The starting design is a 115-residue nanobody (VHH) modelled against a DUF4258 domain-containing protein from Planctomycetota, with all three CDR loops touching the target. All structures here are predicted, and every binding outcome is computed from them rather than measured.

Target sequence: MIDATIIWDLEDDPEGNVQHLAEHGITVEEAEEVLRDPRSRTGRSRRTGRPQVFGSTSTGKFITVIWEEVLDDPRTIYPVTAYEVPPPQGRKR

Starting design: QLQLVESGGGLVQAGGSMRLSCAASRNIGSFLLGWHRQAPGKQRELVAKIMGDDTSYADSVKGRFTISRDNTKNTVYLQMNSLKVEDTAVYYCAAYNVLLGLLYWGQGTQVTVSS

Predicted complex (target, then binder):
Amino acid sequence: MIDATIIWDLEDDPEGNVQHLAEHGITVEEAEEVLRDPRSRTGRSRRTGRPQVFGSTSTGKFITVIWEEVLDDPRTIYPVTAYEVPPPQGRKR
Amino acid sequence: QLQLVESGGGLVQAGGSMRLSCAASRNIGSFLLGWHRQAPGKQRELVAKIMGDDTSYADSVKGRFTISRDNTKNTVYLQMNSLKVEDTAVYYCAAYNVLLGLLYWGQGTQVTVSS
């Protein structure tokens, strides 16, 4: 779904986005899964106006991923946070 | 806090080359880094950006300007080739911490291209 280069900081960078997502229990793989899934629902965060996507992971989570557009040719994004959220109404999980 | 200091500007003849440097007061490896410019009577415009190993350029400078960085020196560069009079401007270094949403600017360095 999201057709862009995705920037991840080094895994052990304490000031980087990999560690920031890990603080919410979300891995790089889970975030990329939702970002690349054509079924994921895109929108904008009401708090910050940043683009976001909602989707299910193969690990059984329903998450949002929020990113910044950092370069535009080629399209390049930087995930700033991700966290688990309640699934859509009617979901049995 | 982050301080940015530009250097390398000056007077150059059209067709010439010049390299600008921007020294940061601390590590900027995780920042979105850029060069902007402002000509007299005009708005500040983006010239080039770099994040990680990826770059982006304004159309007016593609093929003539190259942005690069040296993380061991906390420095970002702008190599300007085939300079034109319309490249005359004050050039500003910018660093953006994307996670925190914090944008820092240098004081600017003048580039003057004479015919």

Residues are numbered sequentially along each chain, not by an antibody scheme. Binder L32 (CDR1) and M51 (CDR2) rest on target V70, and M51 also covers target I7 and Y78. Binder K49 and S56 (CDR2) lie against target L71, while framework K62 forms a salt bridge with target D73. In CDR3, Y96 and V98 meet target E68, and L99 reaches target N17, H20, Y78 and V80. Each candidate is made from the best design so far, called the template, and compared with it.

Following D54H, the complex shows greatly improved predicted binding. The CDR2 aspartate only grazes target T5, L71 and T76, whereas histidine settles against target I7, although binder V98 loses its contact with target V70. The gain may come from removing a negative charge beside a largely nonpolar patch on an acidic face of the target. This candidate becomes the template.

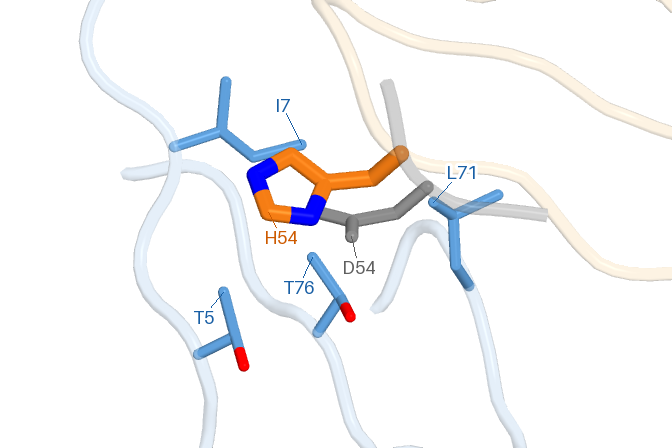
D54H near target T5, I7, L71 and T76, with the old side chain gray, the new one orange and target residues blue. Dashes in these pictures mark polar contacts in a single prediction; the text follows the consensus of the predictions, so the two can differ.

With S56L, the binder is predicted to hold the target less tightly. Serine sits against target L71, but the larger leucine only skims L71, D72 and D73. Binder V98 regains target V70, while the salt bridge from binder K62 disappears. A branched hydrocarbon may fit poorly beside this acidic loop.

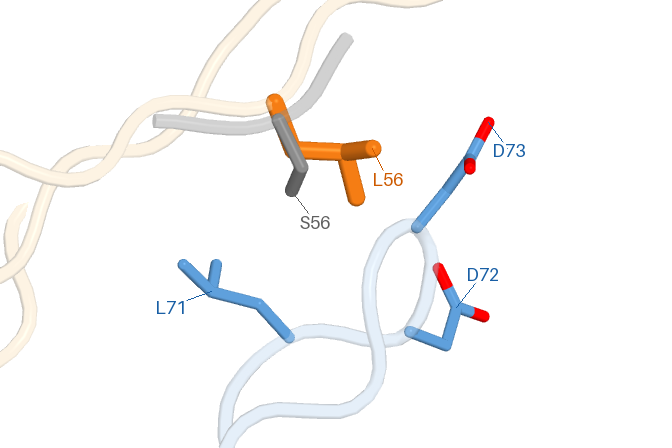
S56L beside target L71, D72 and D73.

L32F sharply weakens predicted binding. Leucine contacts target V70, and phenylalanine extends to I7 and Y78 as well. Binder S30 and H54 also gain contacts, but K49 loses its packing against target L71, M51 leaves target Y78, and K62 loses its salt bridge. The ring seems to win its contacts by displacing its neighbours.

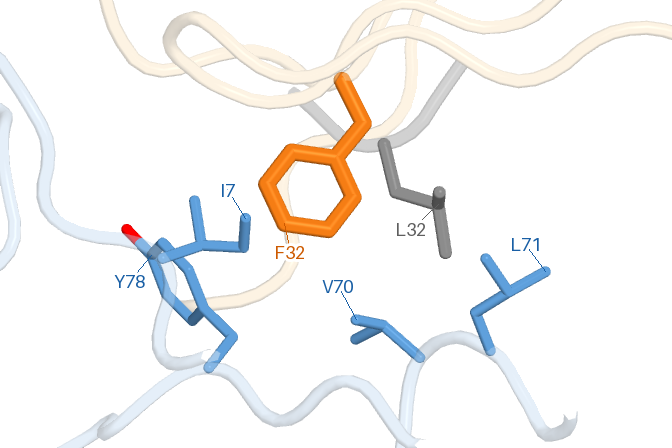
L32F with target I7, V70, L71 and Y78.

The K49T variant's engagement with the target is expected to fade markedly. Lysine donates a hydrogen bond to the backbone of target V70 and lies along L71. Threonine, probably too short to reach that backbone, keeps only a glancing contact with L71.

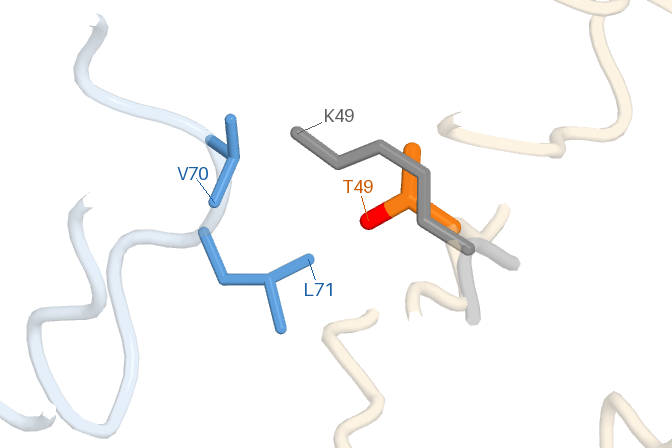
K49T beside target V70 and L71.

The binder with Y96F underperforms the template in predicted binding. Removing the hydroxyl removes the hydrogen bond to target E68 and leaves this CDR3 ring without a stable partner. Binder D59 also comes close to the like-charged target D73, so either change could contribute.

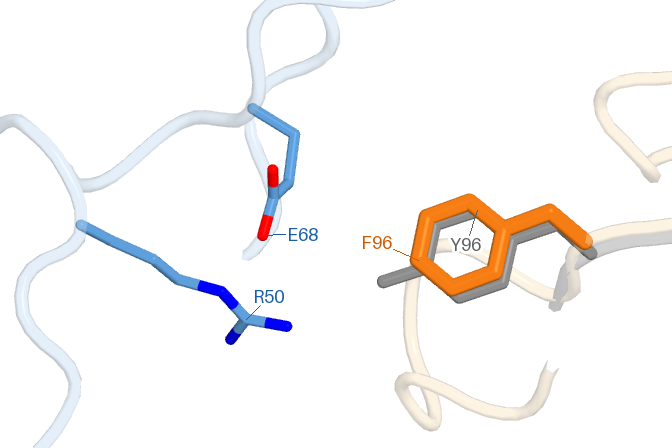
Y96F with target R50 and E68.

In the S30G variant, the modelled interaction is weakened. The CDR1 serine brushes target D9, D13, E15 and Y78, while glycine makes no lasting contact. These light contacts may be useful, or the serine may help shape the loop.

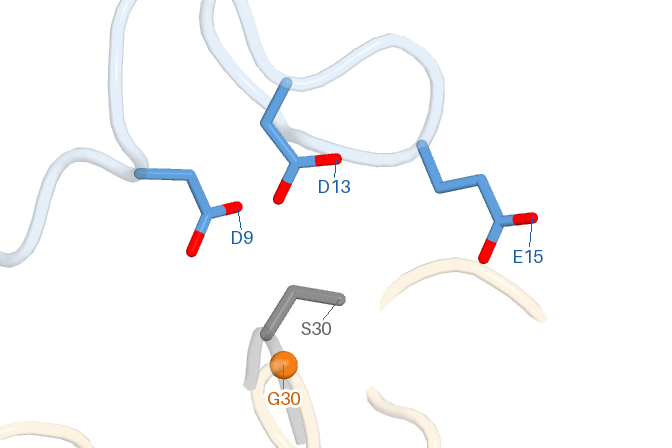
S30G near target D9, D13 and E15.

Following L99E, the complex shows severely impaired predicted binding. In the template, this CDR3 leucine nestles against target G16, N17, Y78 and V80. Glutamate stays on Y78 and hydrogen-bonds to it and to the N17 backbone, but brings a negative charge close to target D9. Repulsion and lost nonpolar packing probably outweigh the new bonds.

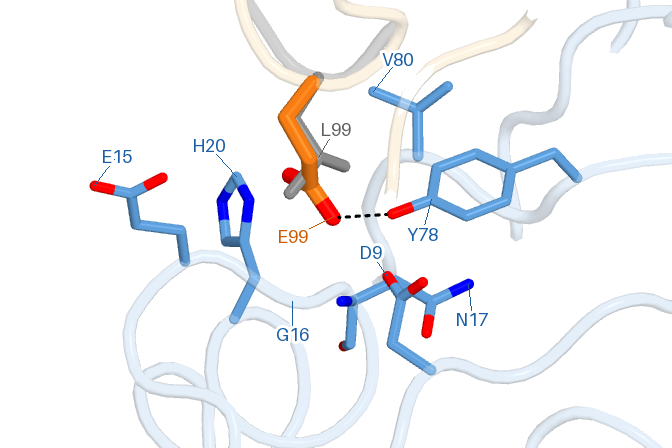
L99E among target D9, G16, N17, Y78 and V80.

With L99V, the binder appears in the model to bind less tightly. Valine retains target Y78 and picks up H20, but gives up G16, N17 and V80. Being nonpolar seems insufficient here, as the smaller side chain covers less of the site.

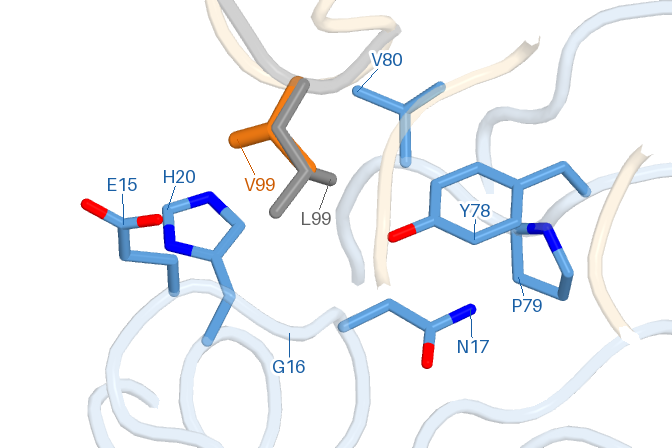
L99V among target G16, N17, H20, Y78 and V80.

M51F greatly weakens computed binding. Phenylalanine touches the same target residues as the CDR2 methionine, I7, V70 and Y78, while binder Y96 loses its hydrogen bond to target E68. The contacts do not explain so large a drop, though a rigid ring may adapt to this patch less well than a flexible chain.

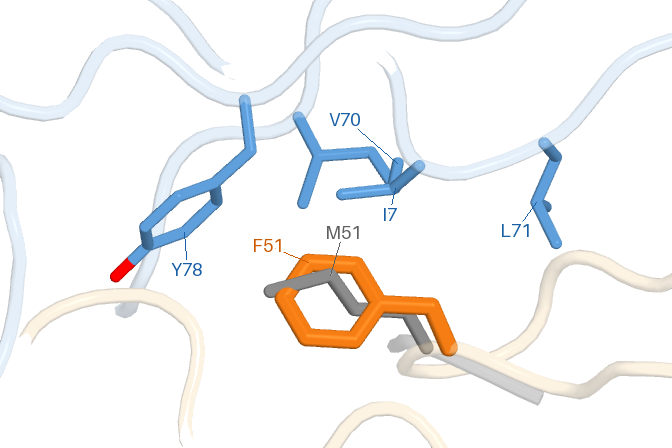
M51F against target I7, V70, L71 and Y78.

The S30A variant's engagement with the target is predicted to decline. Alanine stays in faint contact with target D9, D13 and E15 but no longer brushes Y78. Since glycine also falls short, the serine hydroxyl may be what suits this polar, acidic region.

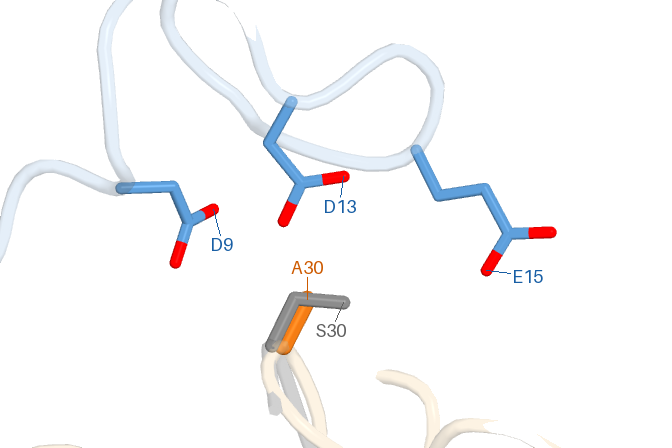
S30A near target D9, D13 and E15.

The binder with S56T trails the template in computed binding. Threonine keeps the contact with target L71 and adds a hydrogen bond to the D72 backbone, and binder V98 regains target V70. These apparent gains leave the result unexplained, although threonine, like leucine, is branched.

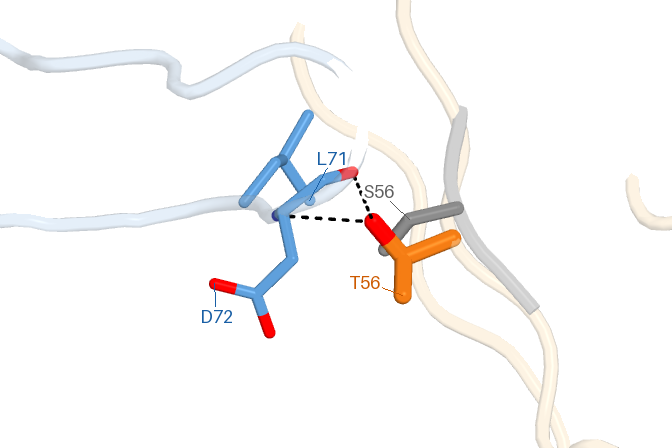
S56T beside target L71 and D72.

In the M51V variant, the predicted interaction is weaker. Valine keeps target I7 but trades V70 and Y78 for L71. Binder H54 and V98 gain target T5 and V70 respectively, while binder K62 loses its salt bridge and L99 leaves target G16. Taken with M51F, this suggests that the position needs both reach and flexibility.

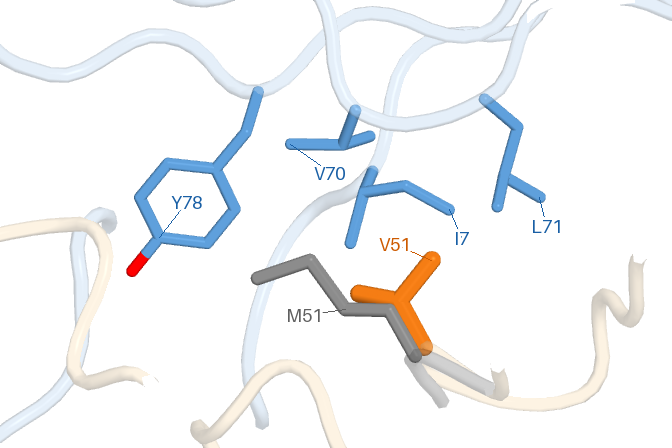
M51V against target I7, V70, L71 and Y78.

Following H54V, the complex shows essentially unchanged predicted binding. Valine rests on target L71 and P74 instead of I7, and binder Y96 loses its bond to target E68. That such different residues perform alike suggests the earlier gain owes more to removing aspartate than to any particular histidine contact. The template keeps H54.

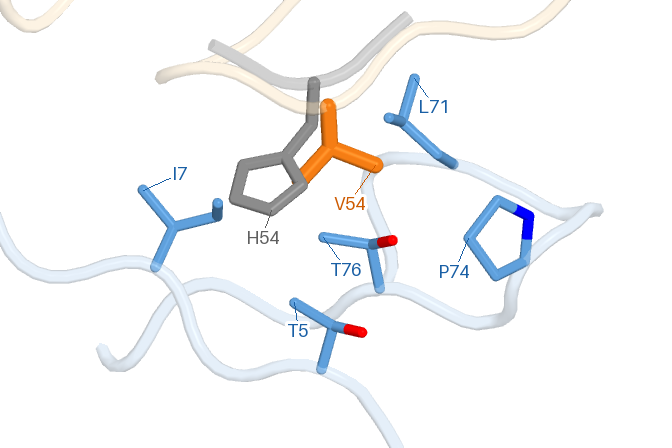
H54V near target I7, L71 and P74.

With L32M, the binder is expected to bind far less tightly. Methionine contacts target V70 just as leucine does, and binder V98 regains V70 too, so the contacts offer no clear cause. Both replacements at this CDR1 position hint that leucine's particular shape matters.

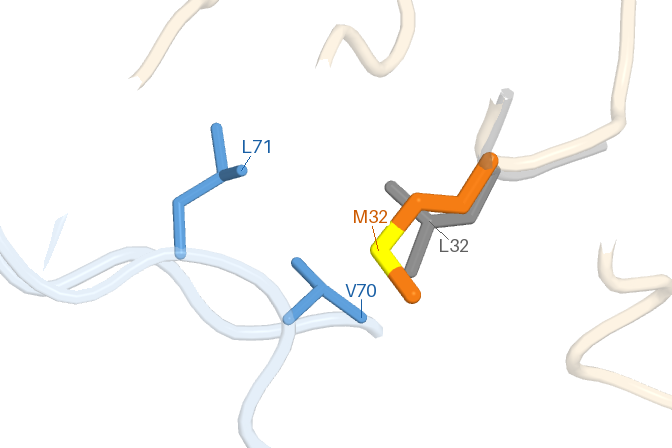
L32M beside target V70 and L71.

K49L weakens modelled binding. Leucine preserves the packing against target L71 but cannot hydrogen-bond to the V70 backbone. The drop is milder than with threonine, which largely gives up both, suggesting that lysine's hydrocarbon stem and terminal amine each contribute.

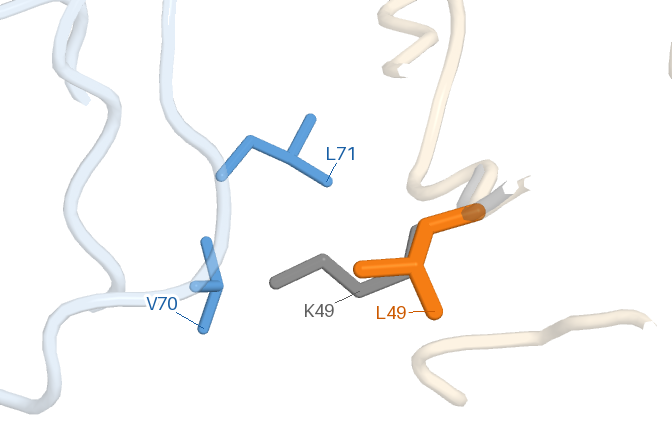
K49L beside target V70 and L71.

The V98D variant's predicted engagement with the target falls steeply. This CDR3 valine lies against target E68 and Y78, and its backbone hydrogen-bonds to target R50. With aspartate, the binder cannot be placed reliably, so its new contacts are unknown. A negative charge next to target E68 is a plausible cause.

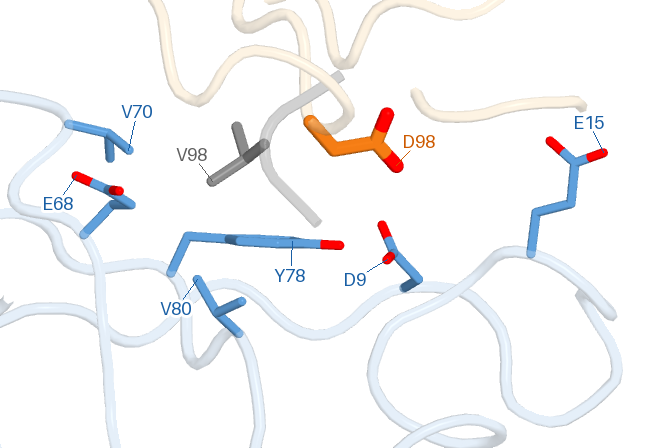
V98D with target D9, E15, E68, V70, Y78 and V80.

The binder with L99I is predicted to outbind the template. Isoleucine holds on to target G16, N17 and Y78 and exchanges V80 for H20, while binder Y96 loses its bond to target E68. Valine also reaches H20, so the benefit may lie in doing so without releasing G16 and N17. This candidate, D54H+L99I, becomes the template.

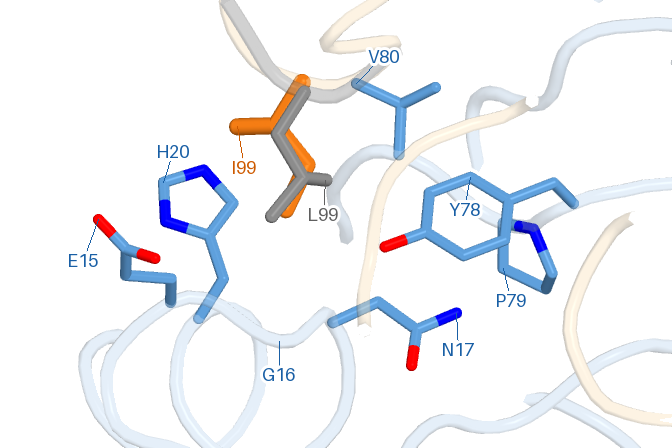
L99I among target G16, N17, H20, Y78 and V80.

In the S56E variant, the computed interaction is preserved at about the same level. Glutamate keeps target L71, leans on D72 and hydrogen-bonds to the D72 backbone. It also sits near that residue's negative charge, and the salt bridge between binder K62 and target D73 is lost. Gains and losses may cancel, and the template keeps S56.

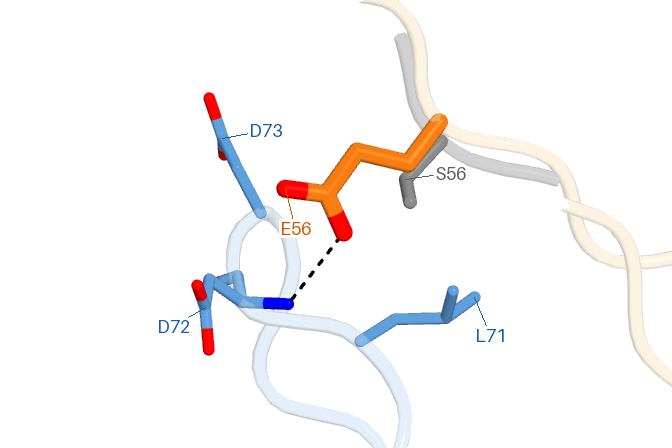
S56E beside target L71, D72 and D73.

The best design overall is D54H+L99I, which has a confidently modelled interface and is predicted to bind far better than the starting design.

Final design: QLQLVESGGGLVQAGGSMRLSCAASRNIGSFLLGWHRQAPGKQRELVAKIMGDHTSYADSVKGRFTISRDNTKNTVYLQMNSLKVEDTAVYYCAAYNVILGLLYWGQGTQVTVSS

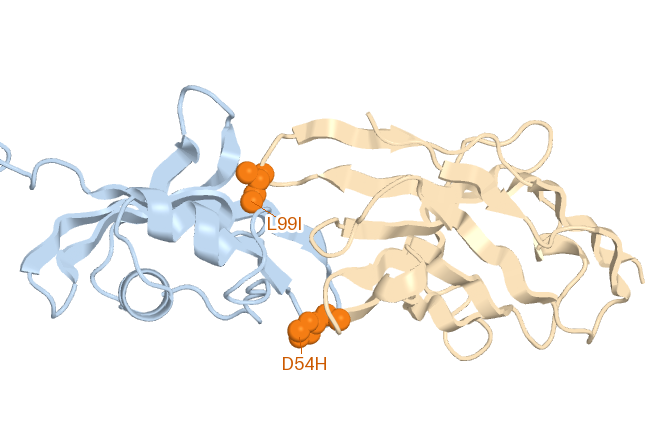
The whole final complex, with the target pale blue, the binder pale orange and binder H54 and I99 as orange spheres.

The predictions favor a binder that covers the target's nonpolar patch of I7, V70, L71 and Y78 with closely fitted side chains: leucine at binder position 32, flexible methionine at 51 and valine at 98. Isoleucine does best among the residues tried at 99, spanning target Y78, G16, N17 and H20. Position 49 favors lysine, which both packs and reaches the target backbone, while 54 accepts histidine or valine in place of aspartate. Around the edge, serine is preferred at 30 and tyrosine at 96, and nothing tried improves on serine at 56. Binder R26 and K62 form salt bridges with target E15 and D73 in the final model, though neither position is tested directly.

The predictions disfavor acidic side chains at binder positions 54, 98 and 99, phenylalanine at 32 and 51, shorter side chains at 49, 51 and 99, and branched ones at 56. On this target, an added contact or hydrogen bond does not by itself signal better predicted binding, and shape and charge appear to matter more.